Engineer: The target is a SET domain protein from Parachlamydiaceae: MLLVRTVVKPSTIAGMGIFADEDIKKGQAIWRYSPDTCQLITQKQFHAFVNSFHKTEQLIIQYYLTYGYYVAAADGVLILLDNARFFNHSNEPNSGGCPEASGSLGDQCSVALRDIKKGEELTESYQTYDSSVWLESLCQRYGIHHTHD

The starting nanobody, numbered sequentially along its chain: DVQLVESGGGLVQPGGSLRLSCAYSGSIFSIVAMDWYRQAPGKERELVAGIISLGPNYADSTNYADSVKGRFTISRDSAKNTVYLQMNSLKPEDTAVYYCNALSVRNLVPDRYWGQGTQVTVSS

Predicted complex (target, then binder):
């Protein structure tokens, strides 16, 4: 769940991005896990989802594989359902994981890594997926590559 | 729920043109694809054309049955909540009831919704 005012608009990084619509102080929470805005999907649920699409709808599968985050503690994929899904990658992000996070799903959060002005694009550093044999196999099957340099 | 209303069907001569419209309403923000299907008497319903729209970061992706490629064009007007099927160079074999279909994905649960259909008849 987004905890600050934001706007979605064209990005200079990639496609659409999410932008601060207020000043944000370093350490201020920007996003936090909520079951109302996030869905945790098990391997069985993801395979059933994939098998429900027509051959011409493979792009939809690729979309969800691209924007899913593997959560090793739950052996599942986290899908963001709100505008937080528009966070773009940066090698020098202004948003990152909460220092107090314990690794459990309920503690997942993002905080401002520095002061952020209204109008700045909010960015994170995308992580390489943890070792998940079932998710990696699906990504290879549908041509999705989750590495970064 | 999603509601779909087709219009624009009718009788047309071979080589003629028609434009079908599908107005969609209700829970429309979870719609990721809109399709046109057709069903001729005594035949199975078949996909004619589809359009996939995943969001503002993605261009729309279209697909067509081989039998209509180059003659039919699917398009979407998001401001009017309407999908169109422009049908050119119509043939007697295009005679069918044409159905609009919407694919909605909510919480990774896909649901498909159907309109009531509109008749297209191509006859000399």

Analyst: Every structure here is computed rather than measured, as is every verdict on whether a change strengthens, weakens or maintains binding.

Engineer: The first round changes the binder's N to I at position 57, L to K at 103 and R to S at 112. What do the original residues do?

Analyst: N57, in CDR2, rests against the target's G15, M16 and F86 and hydrogen-bonds to the M16 backbone. In CDR3, L103 touches target F53, while R112 meets target H54 and forms a salt bridge with E57. The predicted effect is negative, with no reliable placement of the binder. Losing polar bonds and putting a charge beside an aromatic ring could both contribute.

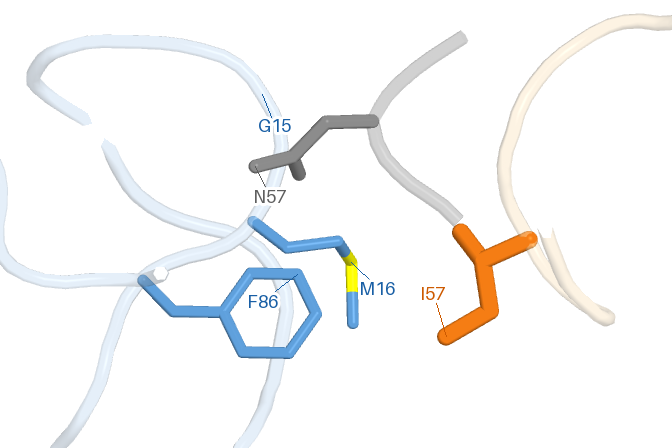
N to I at 57, overlaid on the parent's pose near target G15, M16 and F86, with the old side chain gray, the new orange and the target blue. In every panel, a dashed line is a polar contact in that particular model; a bond that most other predictions lack is treated as absent in the text.

Engineer: What about L to D at position 54, Y to F at 58 and R to N at 112?

Analyst: In CDR2, L54 lies against the target's helical L59, I60 and Y63. Binder Y58 contacts target Y63 and hydrogen-bonds to Y67, and R112 has its salt bridge. This variant is less likely to bind, by the model, and its pose is uncertain. Aspartate seems ill suited to that greasy patch, though the other changes also remove polar groups.

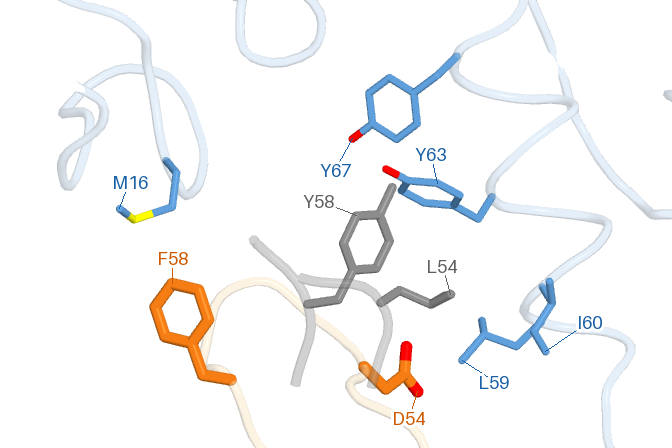
Changes at 54 and 58, overlaid near target M16, L59, I60, Y63 and Y67.

Engineer: And P to R at position 56 alone?

Analyst: This CDR2 proline has no lasting contact with the target. Replacing it is expected to hurt, and no dependable pose emerges. Contacts don't explain that; perhaps proline's rigidity shapes the loop.

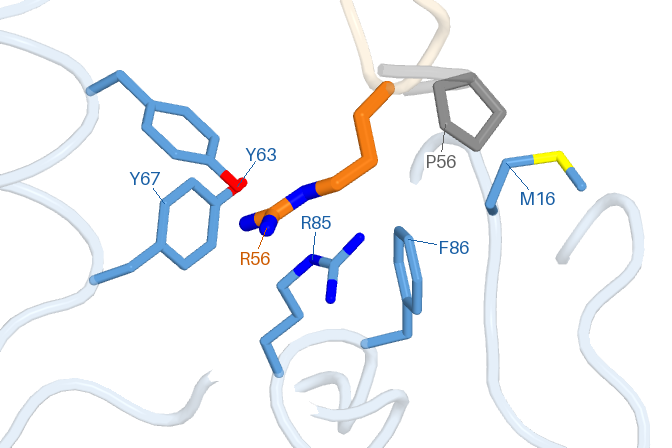
P to R at 56, overlaid near target M16, Y63, Y67, R85 and F86.

Engineer: In CDR3, how about L to Y at position 108, P to V at 110 and R to K at 112?

Analyst: L108 nestles among the target's I41, F49, Y64 and I79, P110 touches its F49 and F53, and R112 pairs with its E57. The predicted effect is negative, and the binder's placement is unclear. Lysine keeps the charge, so charge at 112 apparently cannot secure this combination. The parent is still the starting design.

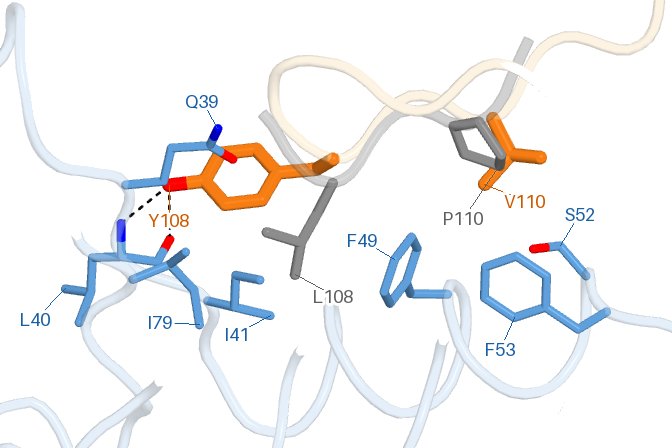
Changes at 108 and 110, with target I41, F49, F53 and I79.

Engineer: Next is G to D at position 55, in CDR2.

Analyst: The glycine makes no consistent target contact. The change is expected to help, and this becomes the parent. D55 sits against target Y63, hydrogen-bonds to it and forms a salt bridge with target R85. Giving an unused position polar partners probably outweighs binder Y58 losing its hold on target Y63 and Y67.

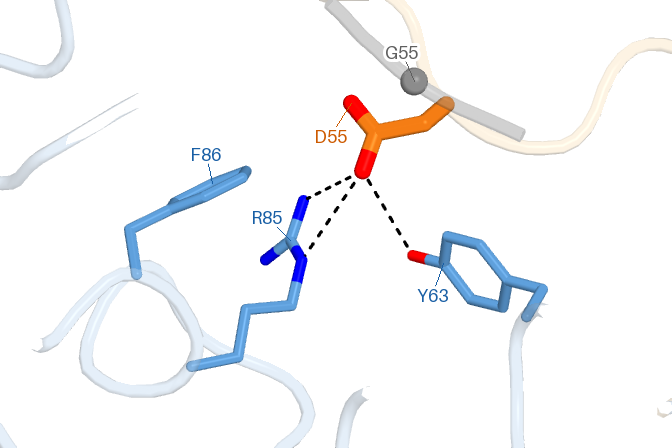
G to D at 55, with target Y63, R85 and F86.

Engineer: With D55 in place, what does L to D at position 108 do?

Analyst: The leucine now contacts the target's Q39, I41, F49 and Y64. The variant is less likely to bind, by the model. Aspartate only grazes target Q39, I41, Q45 and F49, so the likely cost is hydrophobic packing that nothing else in this variant replaces.

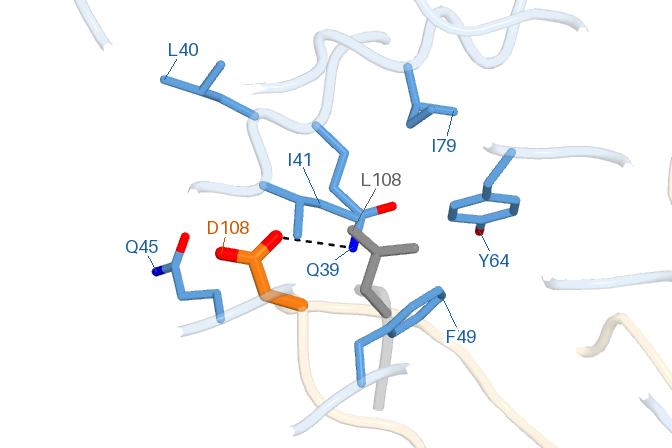
L to D at 108, with target Q39, I41, Q45, F49 and Y64.

Engineer: How does L to I at position 54 fare?

Analyst: In this parent, L54 leans on target I60 and Y63. The predicted effect is about neutral, so the parent stays. Isoleucine keeps those contacts and reaches target Y64, while binder Y58 regains its hydrogen bond to Y67. Either hydrophobic shape seems to fit.

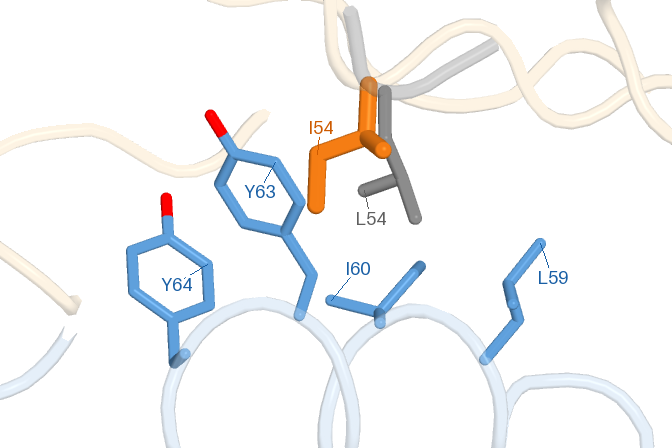
L to I at 54, with target L59, I60, Y63 and Y64.

Engineer: Take D to G at position 35, L to Q at 103 and R to N at 112.

Analyst: D35, in CDR1, sits near the target's E57, which is also negative. L103 touches target F53, and R112 engages the target's S52 backbone, H54 and E57. Together these changes are expected to hurt badly, and the model cannot settle on a pose. Any relief from repulsion may be outweighed by losing the leucine's packing and the arginine's bonds.

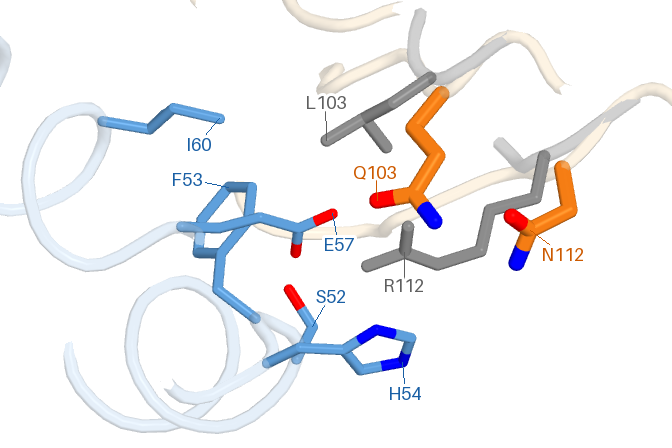
Changes at 103 and 112, overlaid near target S52, F53, H54 and E57.

Engineer: What of D to P at position 55, N to G at 57 and P to S at 110?

Analyst: D55 bonds to target Y63 and R85, N57 touches target M16, and P110 touches target F49. The predicted effect is negative. P55 still lies against Y63 but without the polar bonds, and G57 has no regular partner. S110 hydrogen-bonds to target S52 and meets F53, and binder Y58 bonds to Y67 again, but these gains seem not to cover the losses.

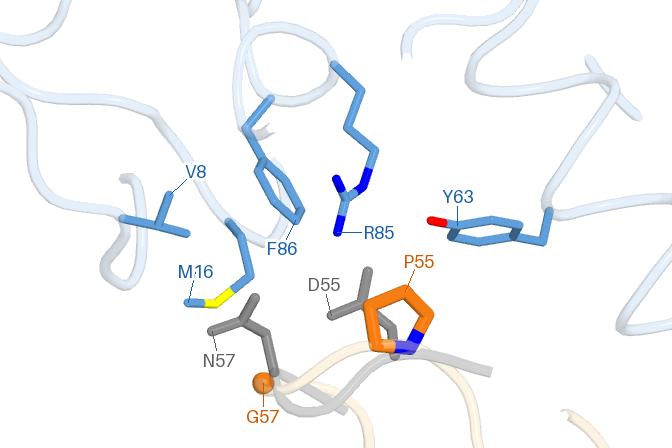
Changes at 55 and 57, with target V8, M16, Y63, R85 and F86.

Engineer: Then Y to H at position 58, N to F at 107 and L to D at 108?

Analyst: Y58 currently rests on target M16, N107 makes a backbone hydrogen bond to target Q39, and L108 fills the patch around target I41 and F49. The result is more likely to bind, by the model, and all three changes carry forward. H58 contacts target Y63 and Y67, hydrogen-bonding to the latter. F107 covers I41 and F49, while D108 merely brushes Q39. Phenylalanine may take over the leucine's job, which would explain why an aspartate unfavorable alone is tolerated here. No single change can claim the gain.

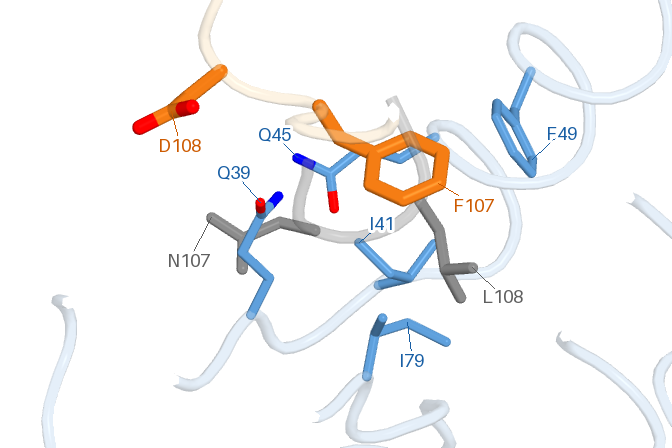
Changes at 107 and 108, with the old binder overlaid on the new pose near target Q39, I41 and F49.

Engineer: On that parent, consider D to P at position 55, N to G at 57 and D to E at 111.

Analyst: D55 hydrogen-bonds to target Y63 and touches F86, N57 meets target V8 and M16, and D111 in CDR3 skims target S52. The predicted effect is strongly negative, with no trustworthy pose. Both rounds containing P55 and G57 fare poorly, suggesting that pair strips useful contacts or distorts CDR2.

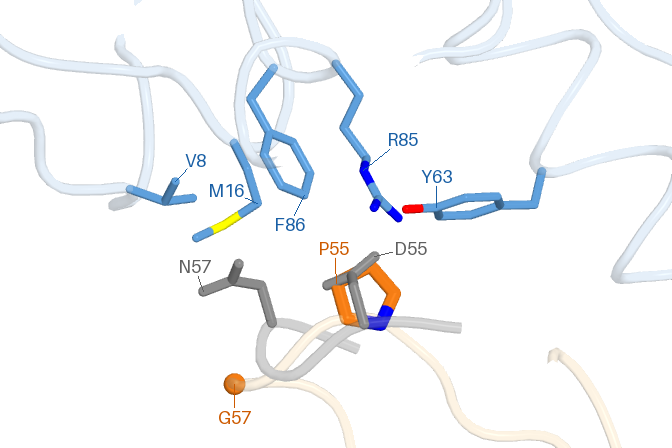
Changes at 55 and 57, overlaid near target V8, M16, Y63, R85 and F86.

Engineer: And D to W at position 55, H to W at 58 and V to L at 105?

Analyst: D55 and H58 hydrogen-bond to the target's Y63 and Y67 respectively, and V105 in CDR3 fits against its F49 and Y64. This variant is much less likely to bind, by the model, and cannot be placed with confidence. Each replacement is larger, so crowding is plausible, as is losing the bonds to the tyrosines.

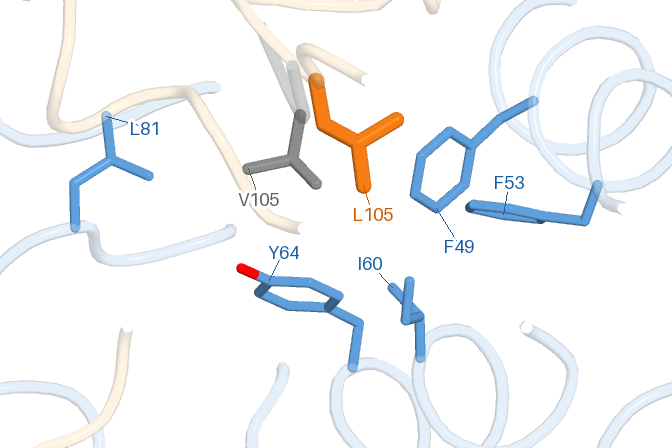
V to L at 105, overlaid near target F49, F53, I60, Y64 and L81.

Engineer: What happens with just P to T at position 110?

Analyst: In this parent the proline has no persistent target contact. The change is expected to hurt considerably, leaving the pose unresolved. The contacts offer no explanation, though this version of CDR3 might depend on proline's stiffness.

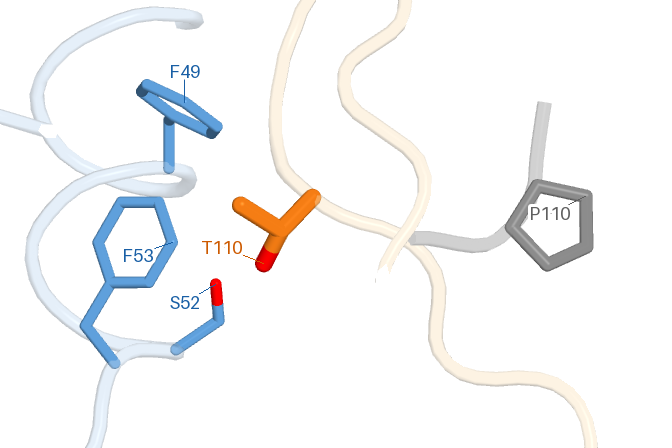
P to T at 110, overlaid near target F49, S52 and F53.

Engineer: How about F to L at position 107?

Analyst: The ring lies on target I41 and F49. The predicted effect is negative. Leucine makes only glancing contact with target C38, Q39 and L40, and binder R106 loses Q39. Binder N57 and P110 gain contact with target F86 and F49 respectively, but the patch seems to prefer the broader aromatic surface at 107.

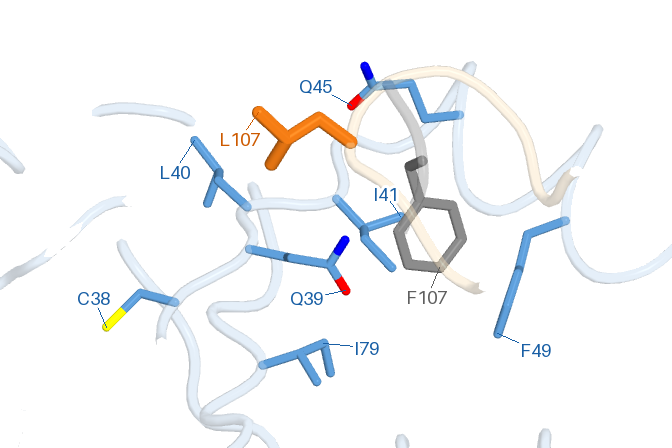
F to L at 107, with target C38, Q39, L40, I41 and F49.

Engineer: Now F to S at position 29, D to K at 35 and N to F at 57.

Analyst: F29, in CDR1, touches target L81, D35 still faces the like-charged target E57, and N57 meets target V8 and M16. The set is expected to help and becomes the parent. S29 gives up its contact, but K35 forms a salt bridge with E57, and F57 spreads across target V8, M16, N83 and F86. Binder V105 and F107 also gain target F53 and I79 respectively, although framework Y37 loses its hydrogen bond to target H54. Turning repulsion into attraction and broadening the packing are both plausible causes, but neither is isolated.

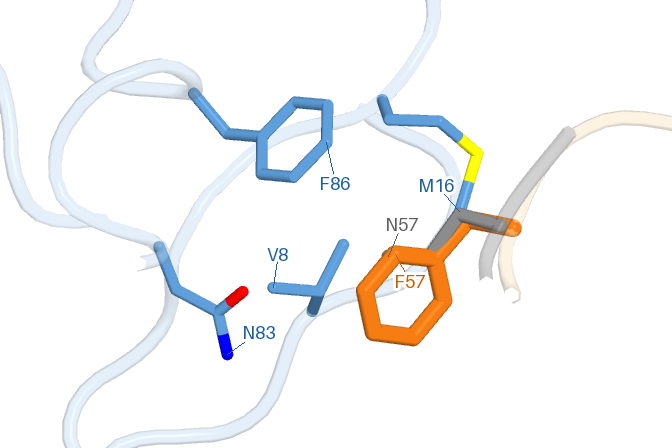
N to F at 57, with target V8, M16, N83 and F86.

Engineer: What does P to T at position 110 do in this parent?

Analyst: Here the proline touches target F49. The variant is more likely to bind, by the model, and is kept. T110 contacts both F49 and F53 on the target, and binder R112 gains contact with target H54. The same change was strongly unfavorable before, so the changes at 29, 35 and 57 may position the binder so that threonine can fit.

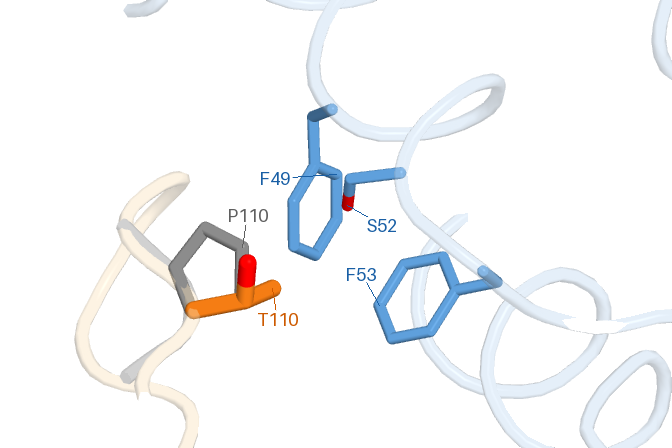
P to T at 110, with target F49, S52 and F53.

Engineer: Which design is best overall?

Analyst: That one, carrying S29, K35, D55, F57, H58, F107, D108 and T110. It is far more likely to bind than the start, by the model, and its predicted interface is confident.

Its sequence is: DVQLVESGGGLVQPGGSLRLSCAYSGSISSIVAMKWYRQAPGKERELVAGIISLDPFHADSTNYADSVKGRFTISRDSAKNTVYLQMNSLKPEDTAVYYCNALSVRFDVTDRYWGQGTQVTVSS

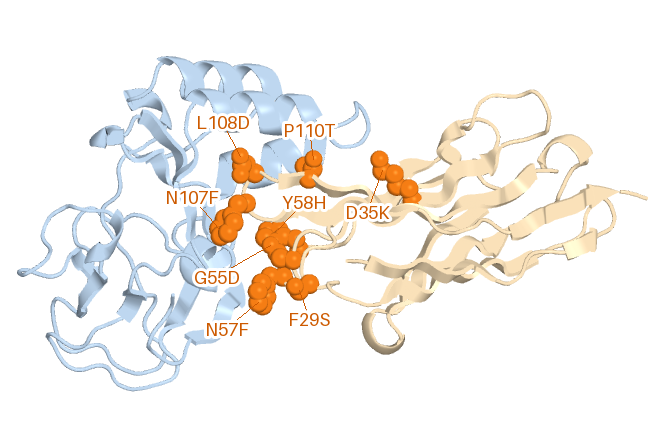
The final complex, with the target pale blue, the binder pale orange and side chains that differ from the start as orange spheres.

Engineer: So what does this target want from a binder?

Analyst: In CDR2, the predictions favor hydrophobic side chains at 52 and 54 against the target's L59 and I60, and modestly sized hydrogen-bonding ones at 55 and 58 for its Y63 and Y67. The best design also sets an aromatic ring at 57 against target V8 and F86, and flanks target E57 with positive charges at 35 and 112.

In CDR3, they favor L103 and V105 on the aromatic patch formed by target F49, F53 and Y64, and phenylalanine over leucine at 107, which ends up against target T37 to Q39, I79 and L81. Threonine at 110 is favored only with the changes at 29, 35 and 57 in place.

They argue against arginine for proline at 56, and against giving up leucine at 108 without other hydrophobic cover. Replacing R112, pairing P55 with G57, and putting tryptophans at 55 and 58 also look best avoided, though those changes appear only in combination with others.